The surface this binder covers on SsrA-binding protein is a patch of strands and adjoining loops, where exposed hydrophobic side chains and backbone groups lie among lysines and glutamates.

The target sequence: MVKAQGNVVAQNKKARHDYEILETYEAGIVLTGTEIKSVRAARITLKDGFAQVKNGEVWLNNVHITPYEQGNIWNQDPDRTRKLLLKKREIAKLDNELKGTGMTLVPLKVYLKNGFAKVLIGLAKGKHDYDKRESIKRREQDRDIKRQMKQFNGR

The starting design, an 89-residue helical minibinder: SEEELQRALKEMLYDFWELYQDNEKELDGPNGLKVMRRLAEMVFEKMKEKYGEEKATEYMIALFDLLMEIMGVSEDIVELFKEFKKELQ

Folding the sequences together gives this model.
């Protein structure tokens, strides 16, 4: 008997409204501590999220995961940058395609499938001449990367 | 060393993810747990070739701990990984 397919826990309707989605990729998401419990409870917000390729890895920014109440006082930053898992071939393709003008990566949905949390990311182009997310993304990218690098010891 | 462990874990995590995605259709089928175990075995065999059995065992145990923490695995997959860990120890 085939098990039921993935359970969608979050969607990014704003991104689908604001962007033309050119291509999609399924990715794993590296969570820590009790973040998976919050994701299973649909306590995750994708609205202003974006992803970037840095040093052969893909990083998801500006996605909020509400702290789980039974967690320790050392709960991770709810807005921390998180690593995404993709095939090496896909990362290389995205690195090349993101060099294009006006291209960004946006999270489209989060779902649970085959025991794992997954995120669908979209290679996207803005539908309007002005895209305020691009400006916010650049400022938050710099701060988040610096903070995340300071927090991680070799991961 | 700690640095070698972290490099191996990163390599194993991406290798496991790629195998998972390439076999998702079979994982959806009635033998999904057997498929999942086989994917883990493939990663272990690669690590044995690269690092030898003693280090591959150490790294594989660390990978199971990492996957159970970070990937939101279901309880039947947790049980599979715990069972495999026990066999390695």
């Amino acid at each position: 008997m085939v098990k039921a397919q993935g359970n969608v826990v979050a969607q990014n309707k704003k991104a689908r409204h604001d962007y033309e989605i050119l291509e999609t990729y399924e990715a794993g998401i590296v969570l820590t501590g009790t973040e998976i419990k919050s994701v299973r409870a649909a306590r995750i917000t994708l609205k202003d999220g974006f992803a970037q390729v840095k040093n052969g890895e893909v990083w998801l920014n500006n996605v909020h995961i509400t702290p789980y109440e039974q967690g320790n006082i050392w709960n991770q930053d709810p807005d921390r940058t998180r690593k995404l898992l993709l095939k090496k071939r896909e990362i290389a393709k995205l690195d090349n395609e993101l060099k294009g003008t006006g291209m960004t990566l946006v999270p489209l949905k989060v779902y649970l499938k085959n025991g794992f949390a997954k995120v669908l990311i979209g290679l996207a182009k803005g539908k309007h001449d002005y895209d305020k997310r691009e400006s916010i993304k650049r400022r938050e990218q710099d701060r988040d990367i610096k903070r995340q690098m300071k927090q991680f010891n070799g991961r | 060393s700690e640095e070698e462990l972290q490099r191996a874990l990163k390599e194993m995590l991406y290798d496991f993810w790629e195998l998972y995605q390439d076999n998702e259709k079979e994982l959806d089928g009635p033998n999904g747990l057997k498929v999942m175990r086989r994917l883990a075995e493939m990663v272990f065999e690669k690590m044995k070739e690269k690092y030898g059995e003693e280090k591959a065992t150490e790294y594989m145990i660390a990978l199971f701990d990492l996957l159970m923490e970070i990937m939101g695995v279901s309880e039947d997959i947790v049980e599979l990984f715990k069972e495999f860990k026990k066999e390695l120890q």

The binder meets this surface mainly through helix 1, the end of helix 3 and the following loop. All structures here are computed, so every effect on binding is a prediction, not a measurement. Each round changes the best design so far, the incumbent.

What does Y14F+E24K do to helix 1? Predicted binding is sharply reduced, and no reliable complex emerges. Phe14 lacks the hydroxyl with which Tyr14 can hydrogen-bond to target Glu57, while Lys24 reverses a charge that pairs with target Lys113 and Lys118. Either could be responsible.

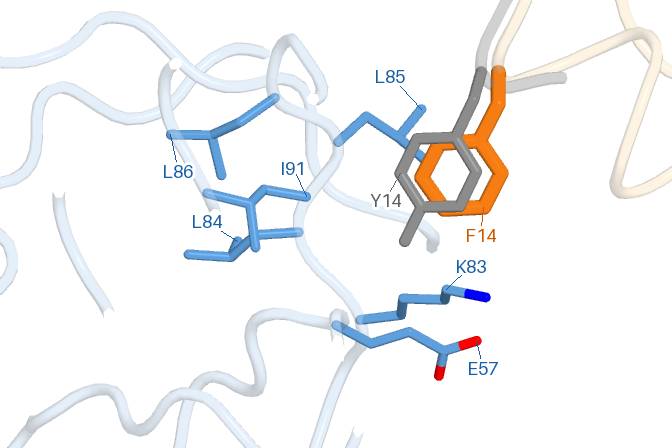
Y14F near target Glu57 and Leu85, with the old side chain gray, the new one orange and target residues blue. The close-ups each come from a single predicted structure, whose polar contacts are dashed; the description keeps to bonds found in a majority of the models.

How does K10R+D22Y+M36V+M71L fare? The calculation strongly disfavors it and cannot place the binder with confidence. Tyr22 gives up a salt bridge to target Lys87, and Leu71 puts a branched side chain where flexible methionine rests on target Leu85 and Phe116. With four changes, blame cannot be assigned.

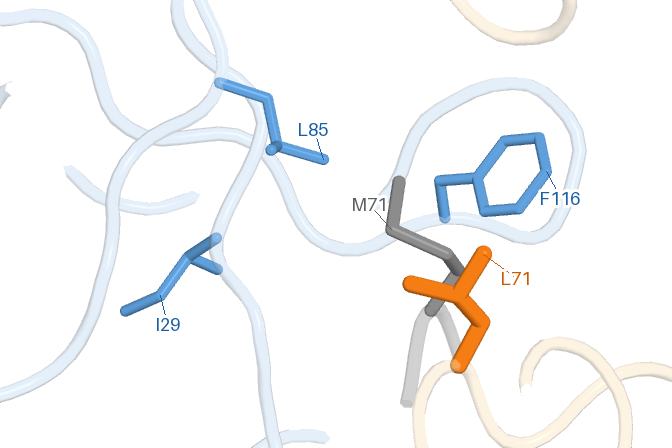
M71L beside target Ile29, Leu85 and Phe116.

What about Y14F+G72K? It is expected to hurt badly, leaving the binding mode uncertain. The Tyr14 hydroxyl is missing again, but lysine may also distort the loop where the binder's Gly72 backbone bonds to target Arg40.

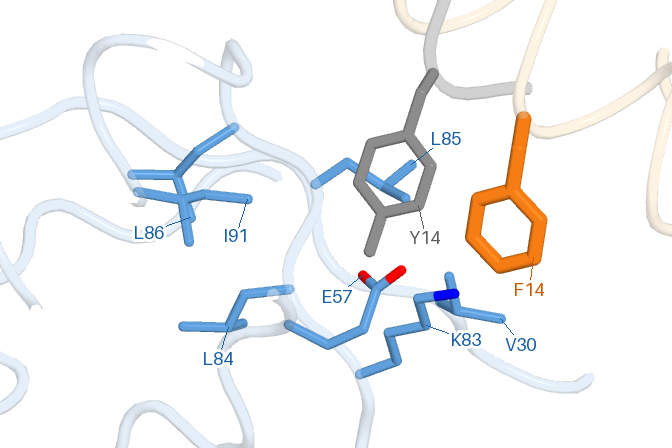
Y14F among target Val30, Glu57 and Leu85.

Where does D28L+L66F lead? It underperforms greatly in silico. Leu28 leans on target Asn114 instead of hydrogen-bonding to it, and Phe66 reaches target Val30 from helix 3. Meanwhile binder Gln21 and Val73 lose hydrogen bonds to target Glu26 and Arg40, respectively. The added packing apparently does not repay the polar losses.

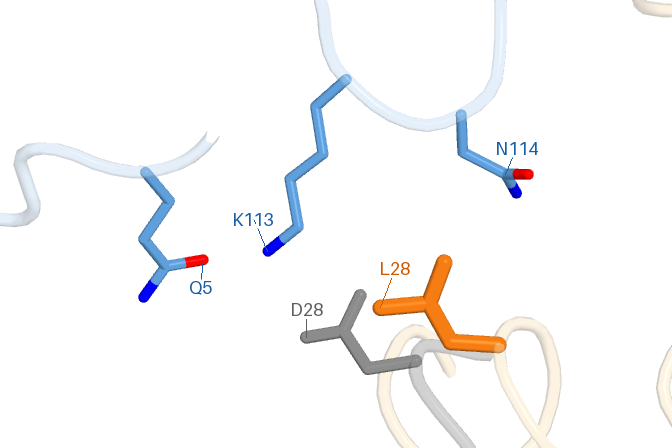
D28L near target Gln5, Lys113 and Asn114.

What follows from W17Y+Y20V, in the middle of helix 1? The pair is predicted to be highly deleterious and yields no trustworthy pose. Binder Trp17 spans target Ala27, Gly28, Leu85, Leu86 and Lys118 and bonds to the Leu85 backbone, while Tyr20 covers target Asn114, Phe116 and Lys118. Shrinking both plausibly removes too much packing.

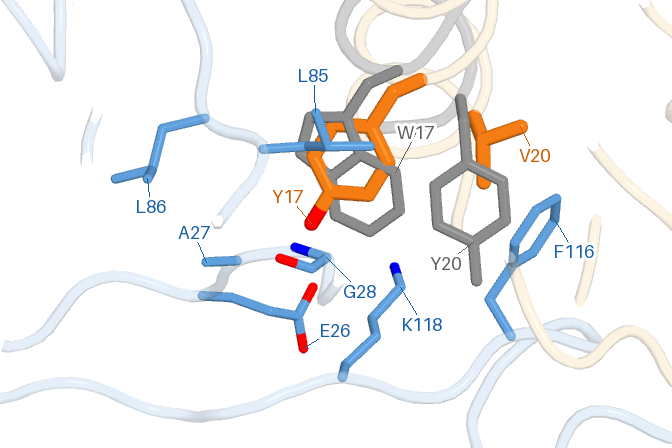
W17Y+Y20V facing target Leu85, Phe116 and Lys118.

And W17Y+M36T? Predicted binding is again greatly reduced, with no dependable placement. Met36, on helix 2, only grazes target Asn114 and Phe116, so suspicion falls on the shared loss of tryptophan's broad ring, though W17Y is not isolated.

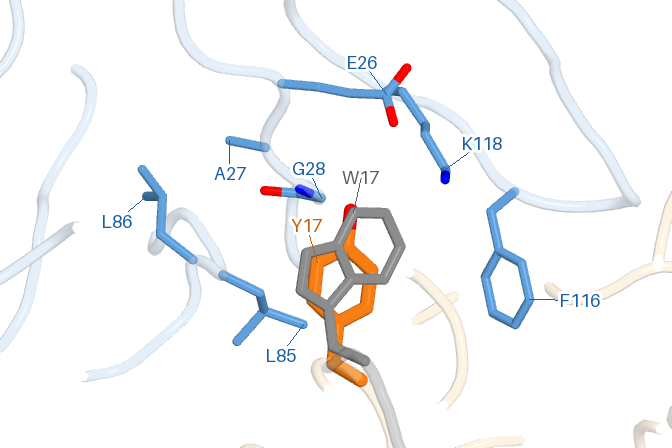
W17Y against target Ala27, Gly28 and Leu85.

How does Q6E+E24D compare? Predicted binding is improved, and this becomes the incumbent. Binder position 6 has no steady target contact either way. The shorter Asp24 keeps the salt bridge to target Lys113, drops the one to Lys118, bonds to Asn114 and sits clear of Glu26. Less repulsion between acids may contribute, even though binder Gln21 loses contacts.

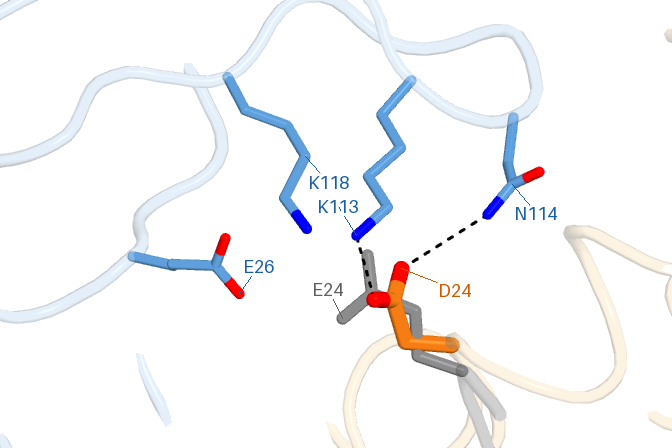
E24D among target Glu26, Lys113, Asn114 and Lys118.

What would you expect from E18K+E69D? It is heavily disfavored by the calculation, which finds no convincing pose. Binder Glu18 lies against target Lys87, so lysine there probably meets repulsion. Shortening Glu69, which skims target Thr32 and Gly33, may also matter.

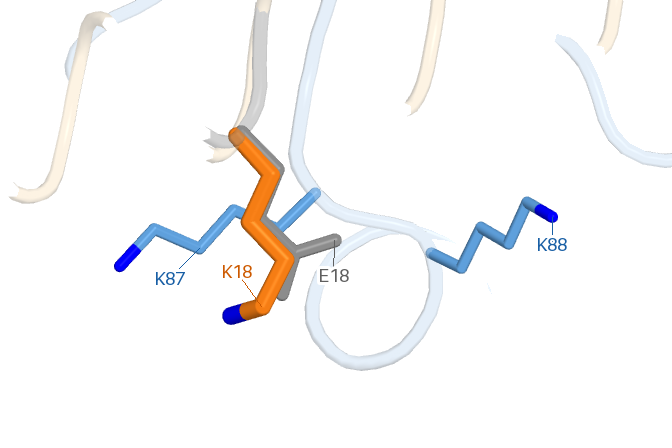
E18K near target Lys87 and Lys88, with the variant laid onto the earlier design's pose.

What happens with Y14M+M36I? The variant falls far short in silico, its docking unresolved. Methionine could still pack on target Leu85 but cannot reproduce tyrosine's hydrogen bond to Glu57, and branched Ile36 might disturb helix 2.

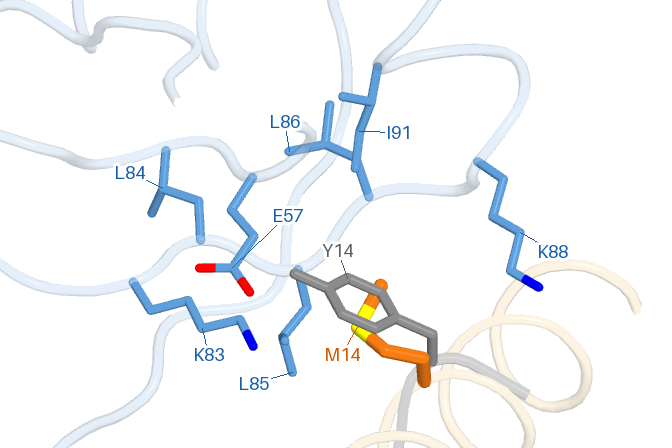
Y14M beside target Glu57, Lys83 and Leu85.

How about D22L+G72S? It is expected to hurt severely, and no clear complex forms in the model. Leu22 cannot form a salt bridge with target Lys87. Gly72 now only brushes the target, but the binder's loop may need its backbone freedom.

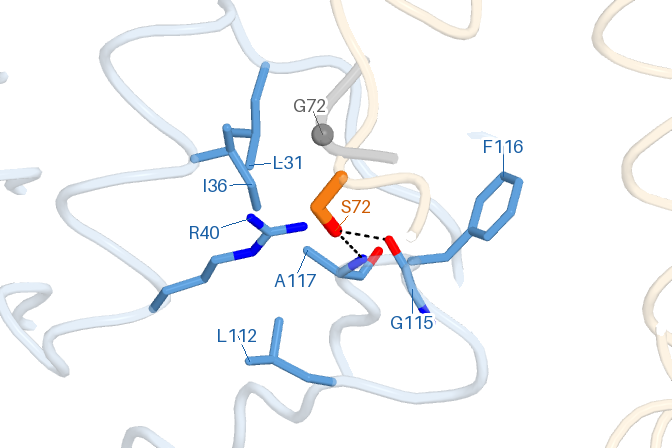
G72S near target Ile36, Arg40, Gly115 and Phe116.

What does Y20V+D28E bring? It is predicted to be beneficial, and both changes carry forward. Val20 keeps a hydrophobic contact with target Phe116 while shedding tyrosine's other contacts, and binder Met36 settles onto the same ring. Glu28 retains a salt bridge to target Lys113 but loses the bond to Asn114. A large side chain at position 20 thus seems dispensable, pointing further to W17Y in the earlier pairing.

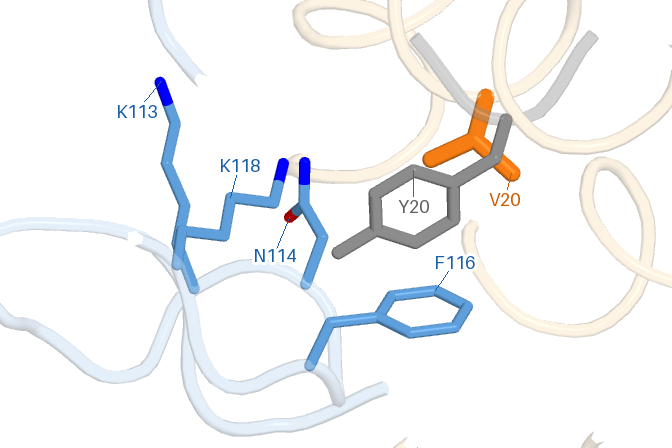
Y20V beside target Lys113, Asn114, Phe116 and Lys118.

Where does K25E+E28D+F64L+S74N land? The calculation favors it, making it the incumbent. Restored Asp28 pairs with target Lys113 and touches Lys3, while Asn74 loses a backbone bond to target Gly115. Binder Glu69 now engages target Thr32 and Gly33, and Met71 gains Gly115. Binder Asp24, which had drifted back toward target Glu26 and Lys118, leaves both. Glu25 and Leu64 make no steady target contact, so any contribution from them is presumably indirect.

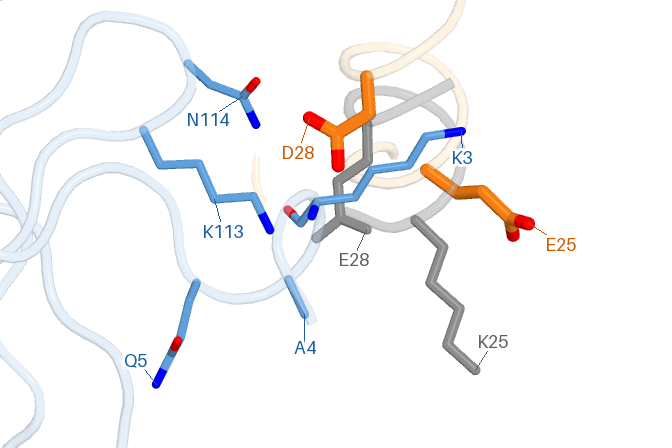
E28D+K25E near target Lys3, Lys113 and Asn114.

What is the effect of V20Y+Q21E+M36R+V73P? Predicted binding is much reduced. Tyr20 and Arg36 both bond to the backbone of target Asn114, and Pro73 packs against target Ile36 and Arg40. However, Glu21 pairs with target Lys118 at the price of lying near acidic Glu26, and binder Asp28 loses its bridge to Lys113. These electrostatic costs may outweigh the gains.

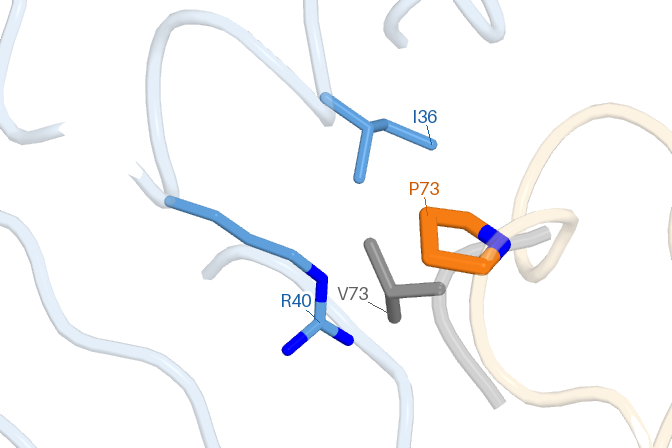
V73P beside target Ile36 and Arg40, with the old binder laid onto the new pose.

How does W17Q+D28S turn out? It is predicted to be strongly deleterious. Gln17 keeps only Phe116 of tryptophan's target partners and bonds to the Leu31 backbone, while Ser28 trades the bridge to target Lys113 for a bond to Asn114. The binder shifts, pulling its Lys10 and Leu13 off target Glu57 and Leu85, which suggests that Trp17 anchors the pose.

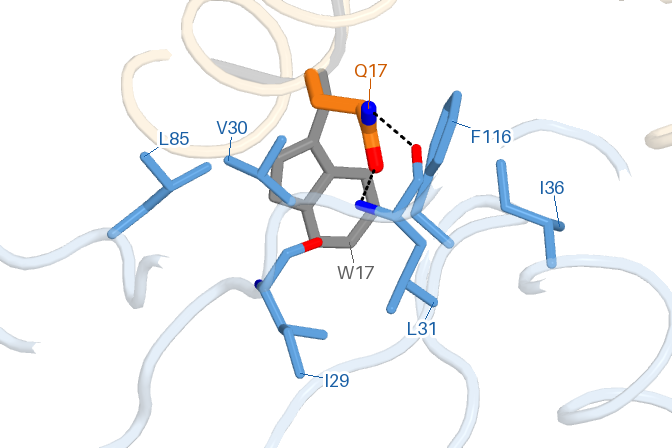
W17Q near target Leu31, Leu85 and Phe116, with the old binder laid onto the new pose.

What of Y14E+I77V? It underperforms in silico. Glu14 loses tyrosine's hold on target Glu57 and Leu85 and scarcely reaches Lys83 and Lys88. Val77, on helix 4, gives up only faint contacts, so position 14 is the likelier cause.

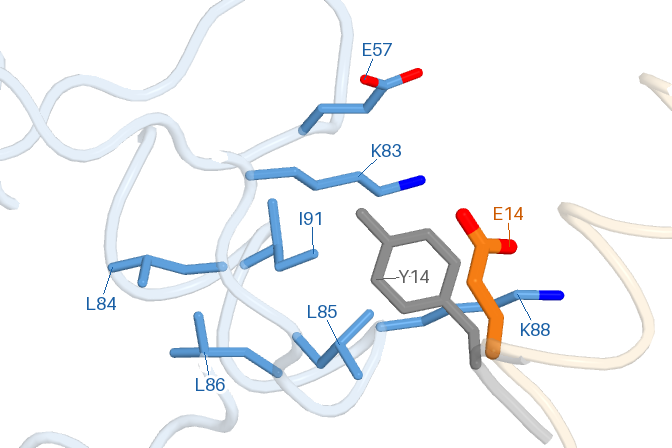
Y14E among target Glu57, Lys83, Leu85 and Lys88.

What comes of I70K+V73Y? It is expected to hurt. Lys70 packs on target Val30 and Leu31, and both new residues make backbone hydrogen bonds. Yet target Phe116 loses binder Ile70 and Phe16, binder Glu69 disengages, and Asp24 again nears target Glu26. Uncovering that aromatic ring may be the main cost.

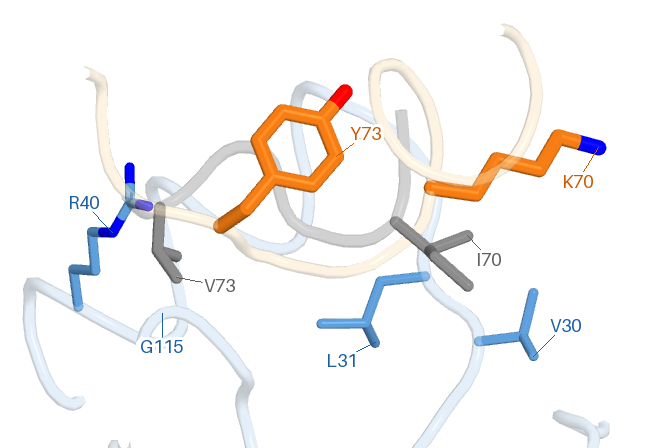
V73Y+I70K near target Val30, Leu31, Arg40 and Gly115, with the old binder laid onto the new pose.

How does M36Q+I61V do? Predicted binding is essentially unchanged, and the incumbent stays. Gln36 adds a hydrogen bond to the backbone of target Asn114, while binder position 61 remains off the interface. Such a bond may merely replace one to water.

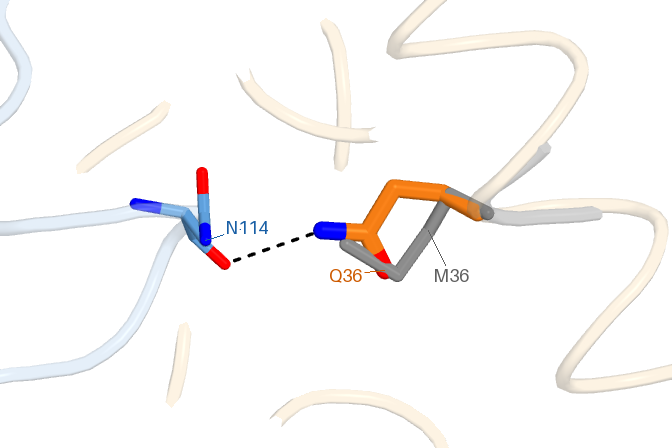
M36Q beside target Asn114.

The best design therefore carries Q6E+Y20V+E24D+K25E+F64L+S74N, with a confidently modeled interface and predicted binding far better than at the start.

Its sequence: SEEELERALKEMLYDFWELVQDNDEELDGPNGLKVMRRLAEMVFEKMKEKYGEEKATEYMIALLDLLMEIMGVNEDIVELFKEFKKELQ

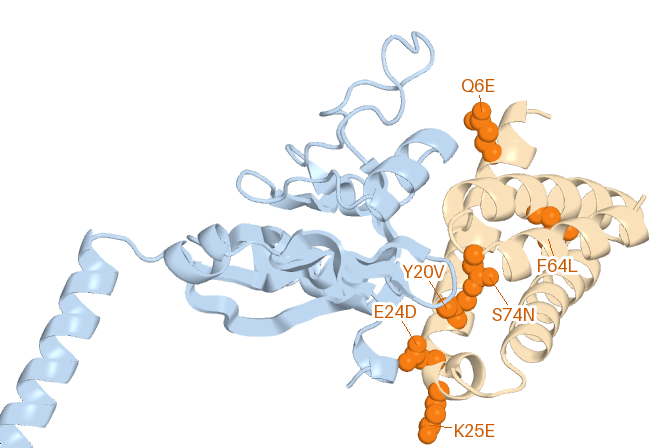
The final complex, with the target pale blue, the binder pale orange and side chains that differ from the start as orange spheres.

So what does this target want? Since changes always came in groups, the lessons for single positions are inferences. The predictions favor tryptophan at binder position 17 lying across the strands, and tyrosine at 14 both packing on target Leu85 and bonding to Glu57. They favor hydrophobic cover for target Phe116 from binder Phe16, Ile70, Met71 and position 20, where valine suffices.

Around that center they favor complementary charges: binder Lys10 against target Glu57, Asp22 against target Lys87, and Asp24 and Asp28 against target Lys113. They disfavor designs that replace binder Trp17, Tyr14, Asp22 or Gly72, put lysine opposite the target's lysines, or crowd target Glu26 with another acid.